# Changes to a nanobody against a Bradyrhizobium BLUF protein

The target was a BLUF domain-containing protein from *Bradyrhizobium*.

Target sequence: MFGTWLYVSISTLEENGNDEIAGIRSNEQSRNPELGLTGVLIFSGRHFAQFLEEPDAGLETMKAAIFRDQRHKGVLTLQSQSAERRRYGRWALAYSGRASFIDRVLSEALRDHDGRKLLSYMDHFVADIR

Starting nanobody, numbered sequentially along the chain: QVQLVESGGGLVQVGGSLRLSCVVSGSDFSIDAVGWYRQAPGKRREMVADIFGDGNTNYAGSVKGRFTISRDNAKKTSYLQMNNVKPEDTGVYYCRLFSLFGYWGQGTQVTVSS

Backbone model:
């Protein structure tokens, strides 16, 4: 069984996010399929969204760390559930950019408290980064 | 950018002791939680121990009472003291930084020999 967590948040990195995001893309760890954590991160310039999945103990520690992380605020849980199988085979930064339609998807998920459309976009982005 | 480097792995006899180190750069280490995980051949990576910035700790049941996790915030380093090691402790040990992005080190091999 895997714990799963989908959230959206407001970035505090609007002006300087590129350097921090670039460091993530160059970290070989984020692409290692042997990690216990899998999922997707999206950075739209003004928002973050992330889907995470891993065994229970690691996910709860990760949630606590993410809620405390000062690079974002207003963390809203959109889904939190158990699953028998992983949704993704690895952890990926699937999108980092300023496309207004991506940011709109994230801001709508935050406003409406509904992650279904967002999760569909995450699946699409993961398929494209292969 | 954040980097994690593990060291201190190697061969150790059953019942022996070994201390692993994880040096973290590029983050505010004092507030982030640090974890140690291990992966044996053919198995998925599993939690061993974690430690929060305030010093609060958690351990997997299989290592409780034998392993001790600690941190030195001035050196941005976490330690895993492994005592009374068993053959099932063999594997690659990874440190992990718990933050918005999740970071892992490259791992250090521990091999327990009889």
């Amino acid at each position: 069984m895997f714990g799963t967590w989908l959230y959206v948040s407001i970035s505090t990195l609007e002006e300087n996010g590129n350097d921090e995001i670039a460091g993530i893309r160059s970290n070989e760890q984020s692409r290692n399929p042997e990690l216990g954590l899998t999922g997707v991160l999206i950075f739209s310039g003004r928002h973050f969204a992330q889907f995470l999945e891993e065994p229970d103990a690691g996910l709860e520690t990760m949630k606590a760390a993410i809620f405390r992380d000062q690079r974002h605020k207003g963390v809203l849980t959109l889904q939190s559930q158990s699953a028998e199988r992983r949704r993704y085979g690895r952890w990926a930064l699937a999108y980092s950019g300023r496309a207004s339609f991506i940011d709109r998807v994230l801001s709508e998920a935050l406003r409406d408290h509904d992650g279904r459309k967002l999760l569909s976009y995450m699946d699409h982005f993961v398929a494209d980064i292969r | 950018q954040v980097q994690l480097v593990e060291s201190g792995g190697g061969l150790v006899q059953v019942g022996g002791s070994l201390r692993l180190s994880c040096v973290v750069s590029g983050s505010d280490f004092s507030i982030d939680a640090v974890g140690w995980y291990r992966q044996a051949p053919g198995k998925r990576r599993e939690m061993v121990a974690d430690i929060f910035g305030d010093g609060n700790t958690n351990y997997a049941g299989s290592v409780k009472g034998r392993f001790t996790i600690s941190r030195d915030n001035a050196k941005k380093t976490s330690y895993l003291q492994m005592n009374n090691v068993k053959p099932e402790d063999t594997g690659v040990y990874y440190c992990r930084l718990f933050s918005l992005f999740g970071y892992w080190g490259q791992g250090t091999q521990v091999t327990v020999s009889s």

All structures and effects on binding were computed, and none was measured.

## 1. Phe98→Ile and Ser99→Asp

In the binder's CDR3, Phe98 lay against target Thr61 and Met62, and Ser99 hydrogen-bonded to target Arg71. The mutant scored below the starting design, which remained the parent. It could not be placed confidently on the target, and neither change could be singled out.

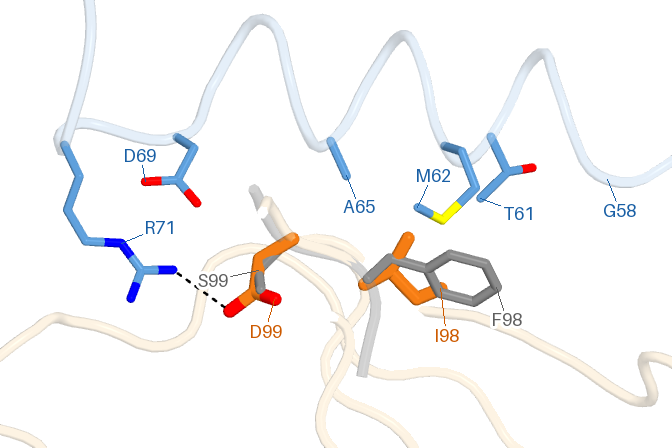
Phe98→Ile and Ser99→Asp are shown near target Thr61, Met62 and Arg71, with old side chains gray, new ones orange and target residues blue. Here and below, any dashes link polar atoms that lie close in one sampled model; the description keeps to bonds found in a majority of the models.

## 2. Arg96→Thr and Leu100→Ile

Arg96 of CDR3 formed a salt bridge with target Glu54. Leu100 contacted target Phe48, Asp69, Arg71 and His72, while its backbone hydrogen-bonded to Gln50 and Asp69. This pair scored below the parent and was dropped. No reliable pose emerged, but threonine cannot form the salt bridge, a plausible cost.

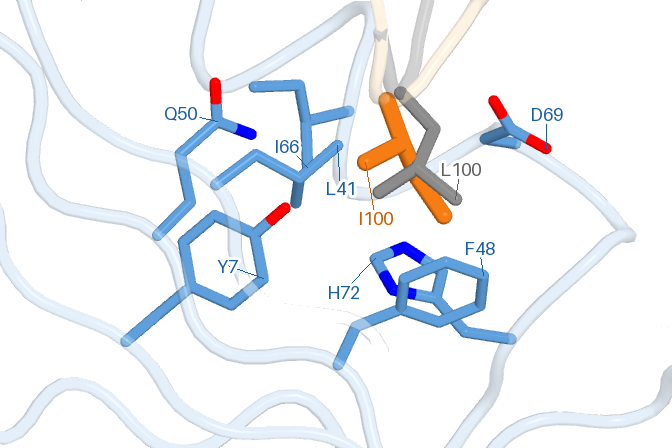
Leu100→Ile is shown among target Phe48, Asp69 and His72.

## 3. Leu100→Asn

A polar amide replaced the CDR3 leucine that sat against target Phe48 and His72. The result scored below the parent, which was retained. Its placement was uncertain, though this partly aromatic site probably suited a hydrocarbon better than an amide, which is costly to remove from water.

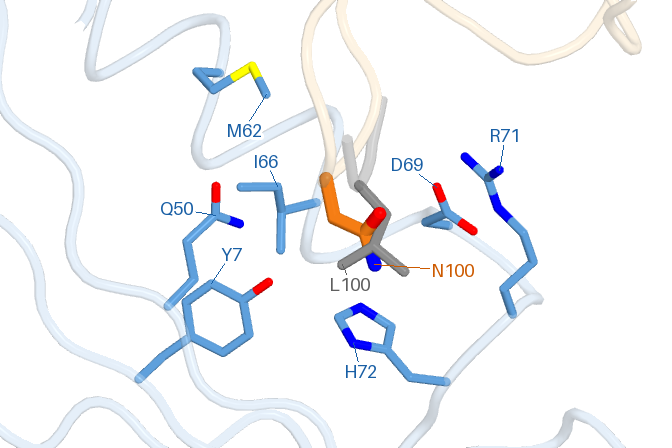
Leu100→Asn appears beside target Gln50, Asp69 and His72.

## 4. Ala33→Val

Ala33 in CDR1 only grazed target Thr61. Scoring above the parent, the valine mutant took its place. Val33 packed against Thr61, suggesting that its two extra methyl groups filled a small gap beside the target helix.

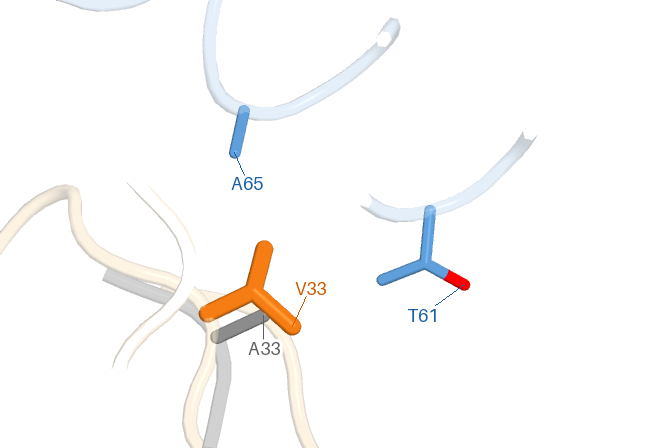
Ala33→Val is drawn with target Thr61 and Ala65.

## 5. Phe52→Leu and Phe101→Leu

Phe52 in CDR2 lightly touched target Thr61 and Arg68, whereas Phe101 in CDR3 nestled among target Ile21, Ile24, Leu41, Phe48, Arg71 and Trp91. The double mutant scored below the parent and was discarded. It gave no dependable structure. Leucine may have underfilled the largely hydrophobic pocket around position 101, but the two effects were not separated.

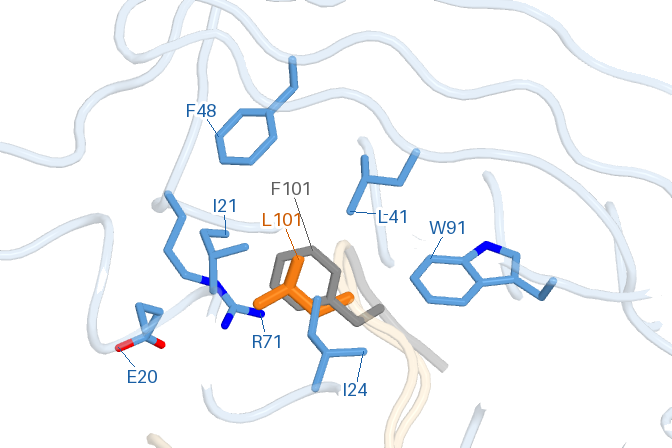
Phe101→Leu is shown amid target Ile21, Ile24, Leu41 and Phe48.

## 6. Phe98→Met and Leu100→Ile

Within CDR3, Phe98 rested on target Thr61 and Met62, and Leu100 occupied the site by target Phe48. Together the changes scored above the parent, and both were carried forward.

Met98 kept the same partners, while Ile100 retained leucine's contacts and added target Leu41. Elsewhere, Val33 reached target Ala65, binder Arg45 hydrogen-bonded to the backbone of target Leu35, and binder Asp50 to target Thr61. Flexible methionine and differently branched isoleucine may have let the binder settle more closely. The tolerance of Ile100 here also pointed to Arg96→Thr as the likelier liability in mutant 2.

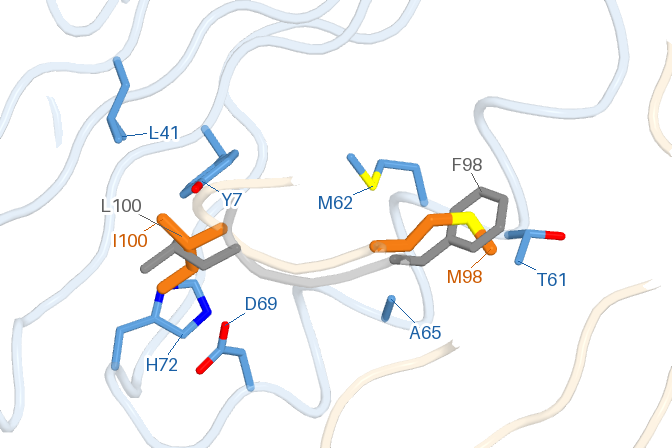
Phe98→Met and Leu100→Ile appear with target Leu41, Thr61, Met62 and His72.

## 7. Asp54→Tyr and Ile100→Trp

Asp54 in CDR2 made a salt bridge with target Arg68, and Ile100 fitted against target Leu41, Phe48 and His72. This mutant scored far below the parent, and neither change was kept. Without a trustworthy pose the cause remained open: tyrosine removed a complementary charge, and tryptophan was probably too bulky for its site.

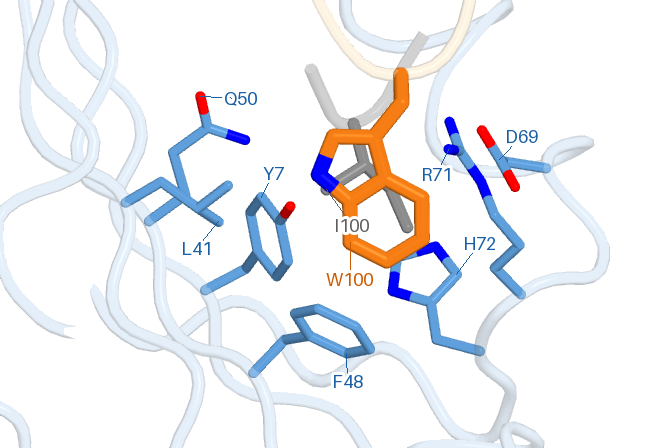
Ile100→Trp is drawn near target Leu41, Phe48 and His72.

## 8. Gly102→Pro

Gly102 in CDR3 had no consistent contact with the target. With proline there, the design scored above the parent and succeeded it. The ring packed against target Leu37 and Trp91, likely burying more hydrophobic surface and perhaps stiffening the loop in its bound shape.

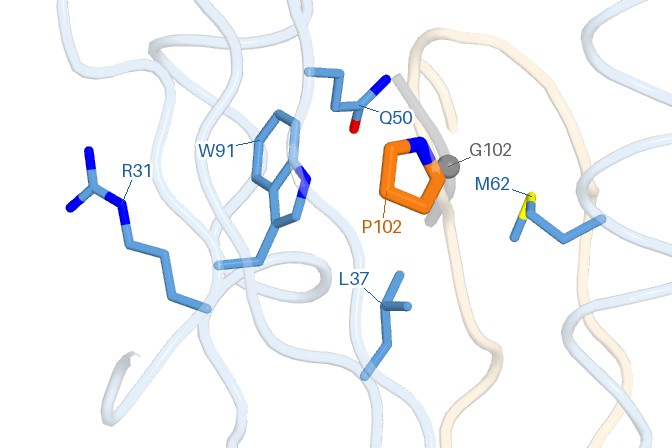
Gly102→Pro is shown beside target Leu37 and Trp91.

## 9. Phe101→Tyr

This change added a hydroxyl to the CDR3 ring surrounded by target Glu20, Ile21, Ile24, Leu41, Phe48 and Arg71. Tyrosine scored below the parent, so phenylalanine stayed. The contacts were unchanged and did not explain the loss, although a hydroxyl may be poorly accommodated among mostly nonpolar neighbors.

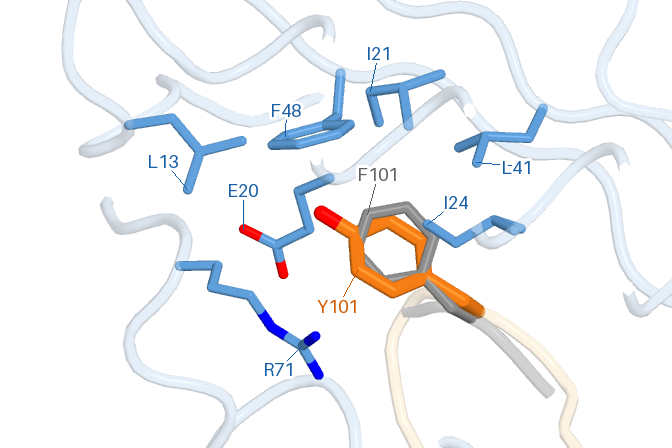
Phe101→Tyr appears among target Glu20, Ile21, Ile24 and Phe48.

## 10. Asp54→Arg

The charge was reversed on the CDR2 residue paired with target Arg68. The mutant scored below the parent and was set aside. Arg54 put a positive charge close to Arg68, presumably turning attraction into repulsion, and binder Tyr103 lost contact with target Asn27.

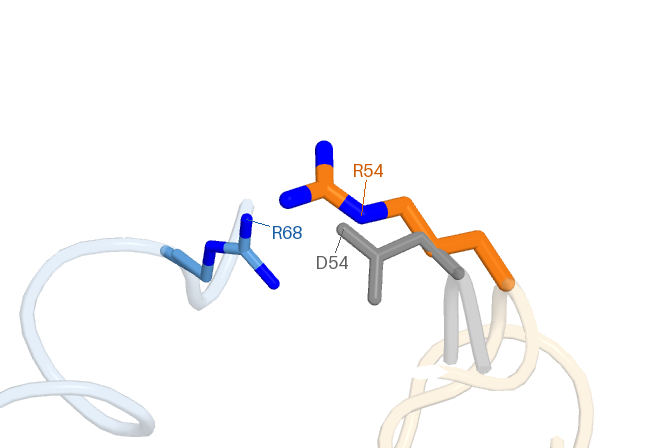
Asp54→Arg is drawn with target Arg68.

## 11. Asp50→His and Phe101→Val

Asp50 in CDR2 touched and hydrogen-bonded to target Thr61, while Phe101 filled the hydrophobic pocket. The combination scored below the parent and was not retained. The pose shifted: His50 touched Thr61 without the hydrogen bond, and Val101 reached only target Ile24 and Trp91. Either loss could have contributed.

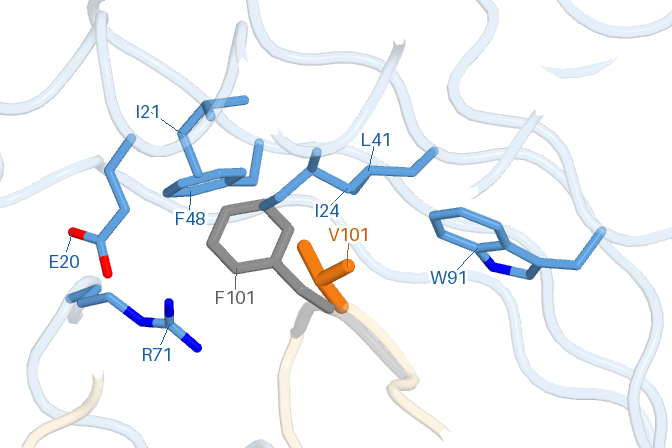
Phe101→Val is shown with target Ile24, Phe48 and Trp91.

## 12. Asp50→Asn and Ser99→Pro

Both original residues made hydrogen bonds, Asp50 to target Thr61 and Ser99 to target Arg71. Their joint replacement scored far below the parent, which stood. No convincing complex was modelled. Proline lacks serine's hydroxyl and backbone NH and may have distorted CDR3, but Asn50 could not be ruled out.

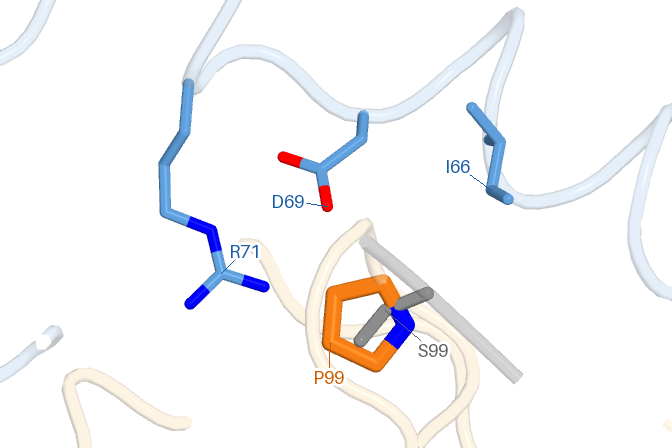
Ser99→Pro appears near target Ile66, Asp69 and Arg71.

## 13. Phe52→Tyr and Ile100→Val

Phe52 now rested on target Ala64 and Arg68, and Ile100's partners included target Arg71. Scoring far below the parent, this mutant was rejected. Tyr52 lost Ala64, and Val100 lost Arg71 but kept its backbone hydrogen bonds. Looser packing at either site may have outweighed a new contact between framework Arg44 and target Pro55.

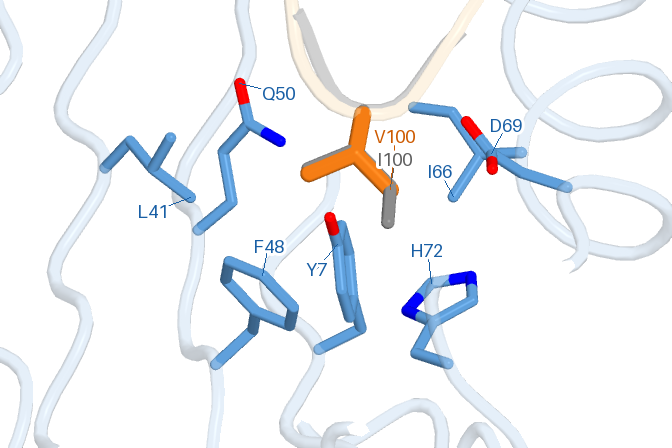
Ile100→Val is drawn among target Leu41, Phe48, Asp69 and His72.

## 14. Phe52→Glu

An acidic side chain replaced the CDR2 ring lying on target Ala64 and Arg68. The mutant scored far below the parent, leaving Phe52 in place. Glu52 formed a salt bridge with Arg68 but gave up Ala64, and binder Tyr103 lost target Asn27. The ion pair apparently could not make up for the ring's packing.

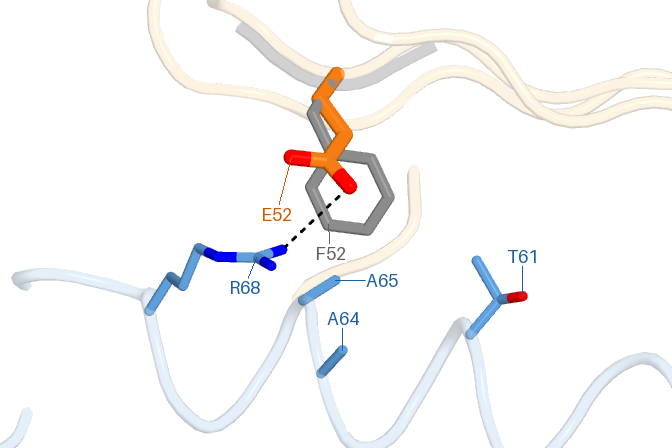
Phe52→Glu is shown beside target Ala64 and Arg68.

## 15. Ile31→Pro and Asp32→Glu

In CDR1, Ile31 had no persistent target contact in the parent, and Asp32 merely brushed target Arg68. The pair scored above the parent and was adopted. Pro31 likewise lacked a steady partner, Glu32 grazed target Arg71, and binder Tyr103 gained target Gly23. These small differences did not clearly explain the gain, which may have reflected an altered loop shape.

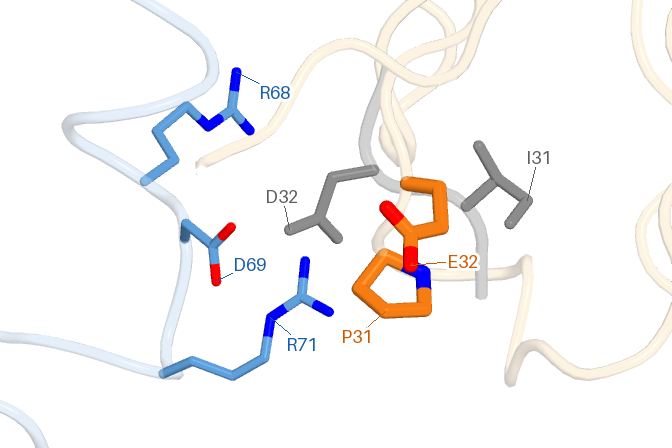
Ile31→Pro and Asp32→Glu appear with target Arg68, Asp69 and Arg71.

## Final design and target preferences

Mutant 15 was the best overall and scored far above the start, with a confidently predicted interface. It carried Ile31→Pro, Asp32→Glu, Ala33→Val, Phe98→Met, Leu100→Ile and Gly102→Pro.

Final sequence: QVQLVESGGGLVQVGGSLRLSCVVSGSDFSPEVVGWYRQAPGKRREMVADIFGDGNTNYAGSVKGRFTISRDNAKKTSYLQMNNVKPEDTGVYYCRLMSIFPYWGQGTQVTVSS

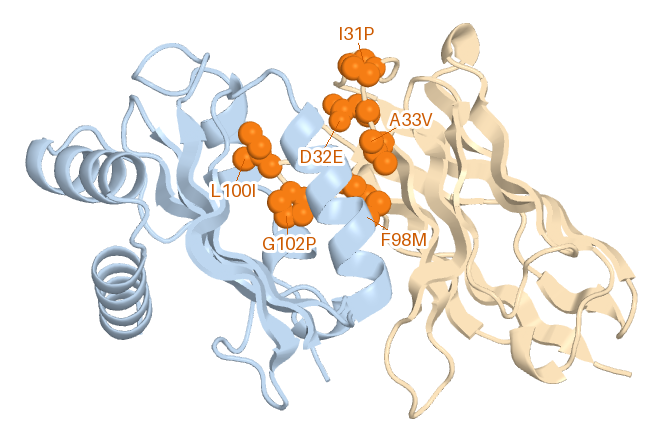
The final complex is shown with the target pale blue, the binder pale orange and side chains differing from the start as orange spheres.

The predictions favored an interface built around a closely fitted, hydrophobic CDR3: Met98 on target Thr61 and Met62, Ile100 against Leu41 and Phe48, Phe101 in the pocket lined by Ile21 and Ile24, and Pro102 on Leu37 and Trp91. Binder Val33 and Phe52 added nonpolar packing along the target helix spanning Thr61 to Arg68. The best designs also kept polar partners, with binder Arg96 and Asp54 opposite target Glu54 and Arg68, and binder Asp50 and Ser99 hydrogen-bonded to target Thr61 and Arg71.

Single changes predicted to weaken binding were an amide at binder position 100, a hydroxyl on the ring at 101, a positive charge at 54 and an acid at 52. Paired changes argued, less directly, against tryptophan or valine at 100, smaller side chains at 101 and proline at 99.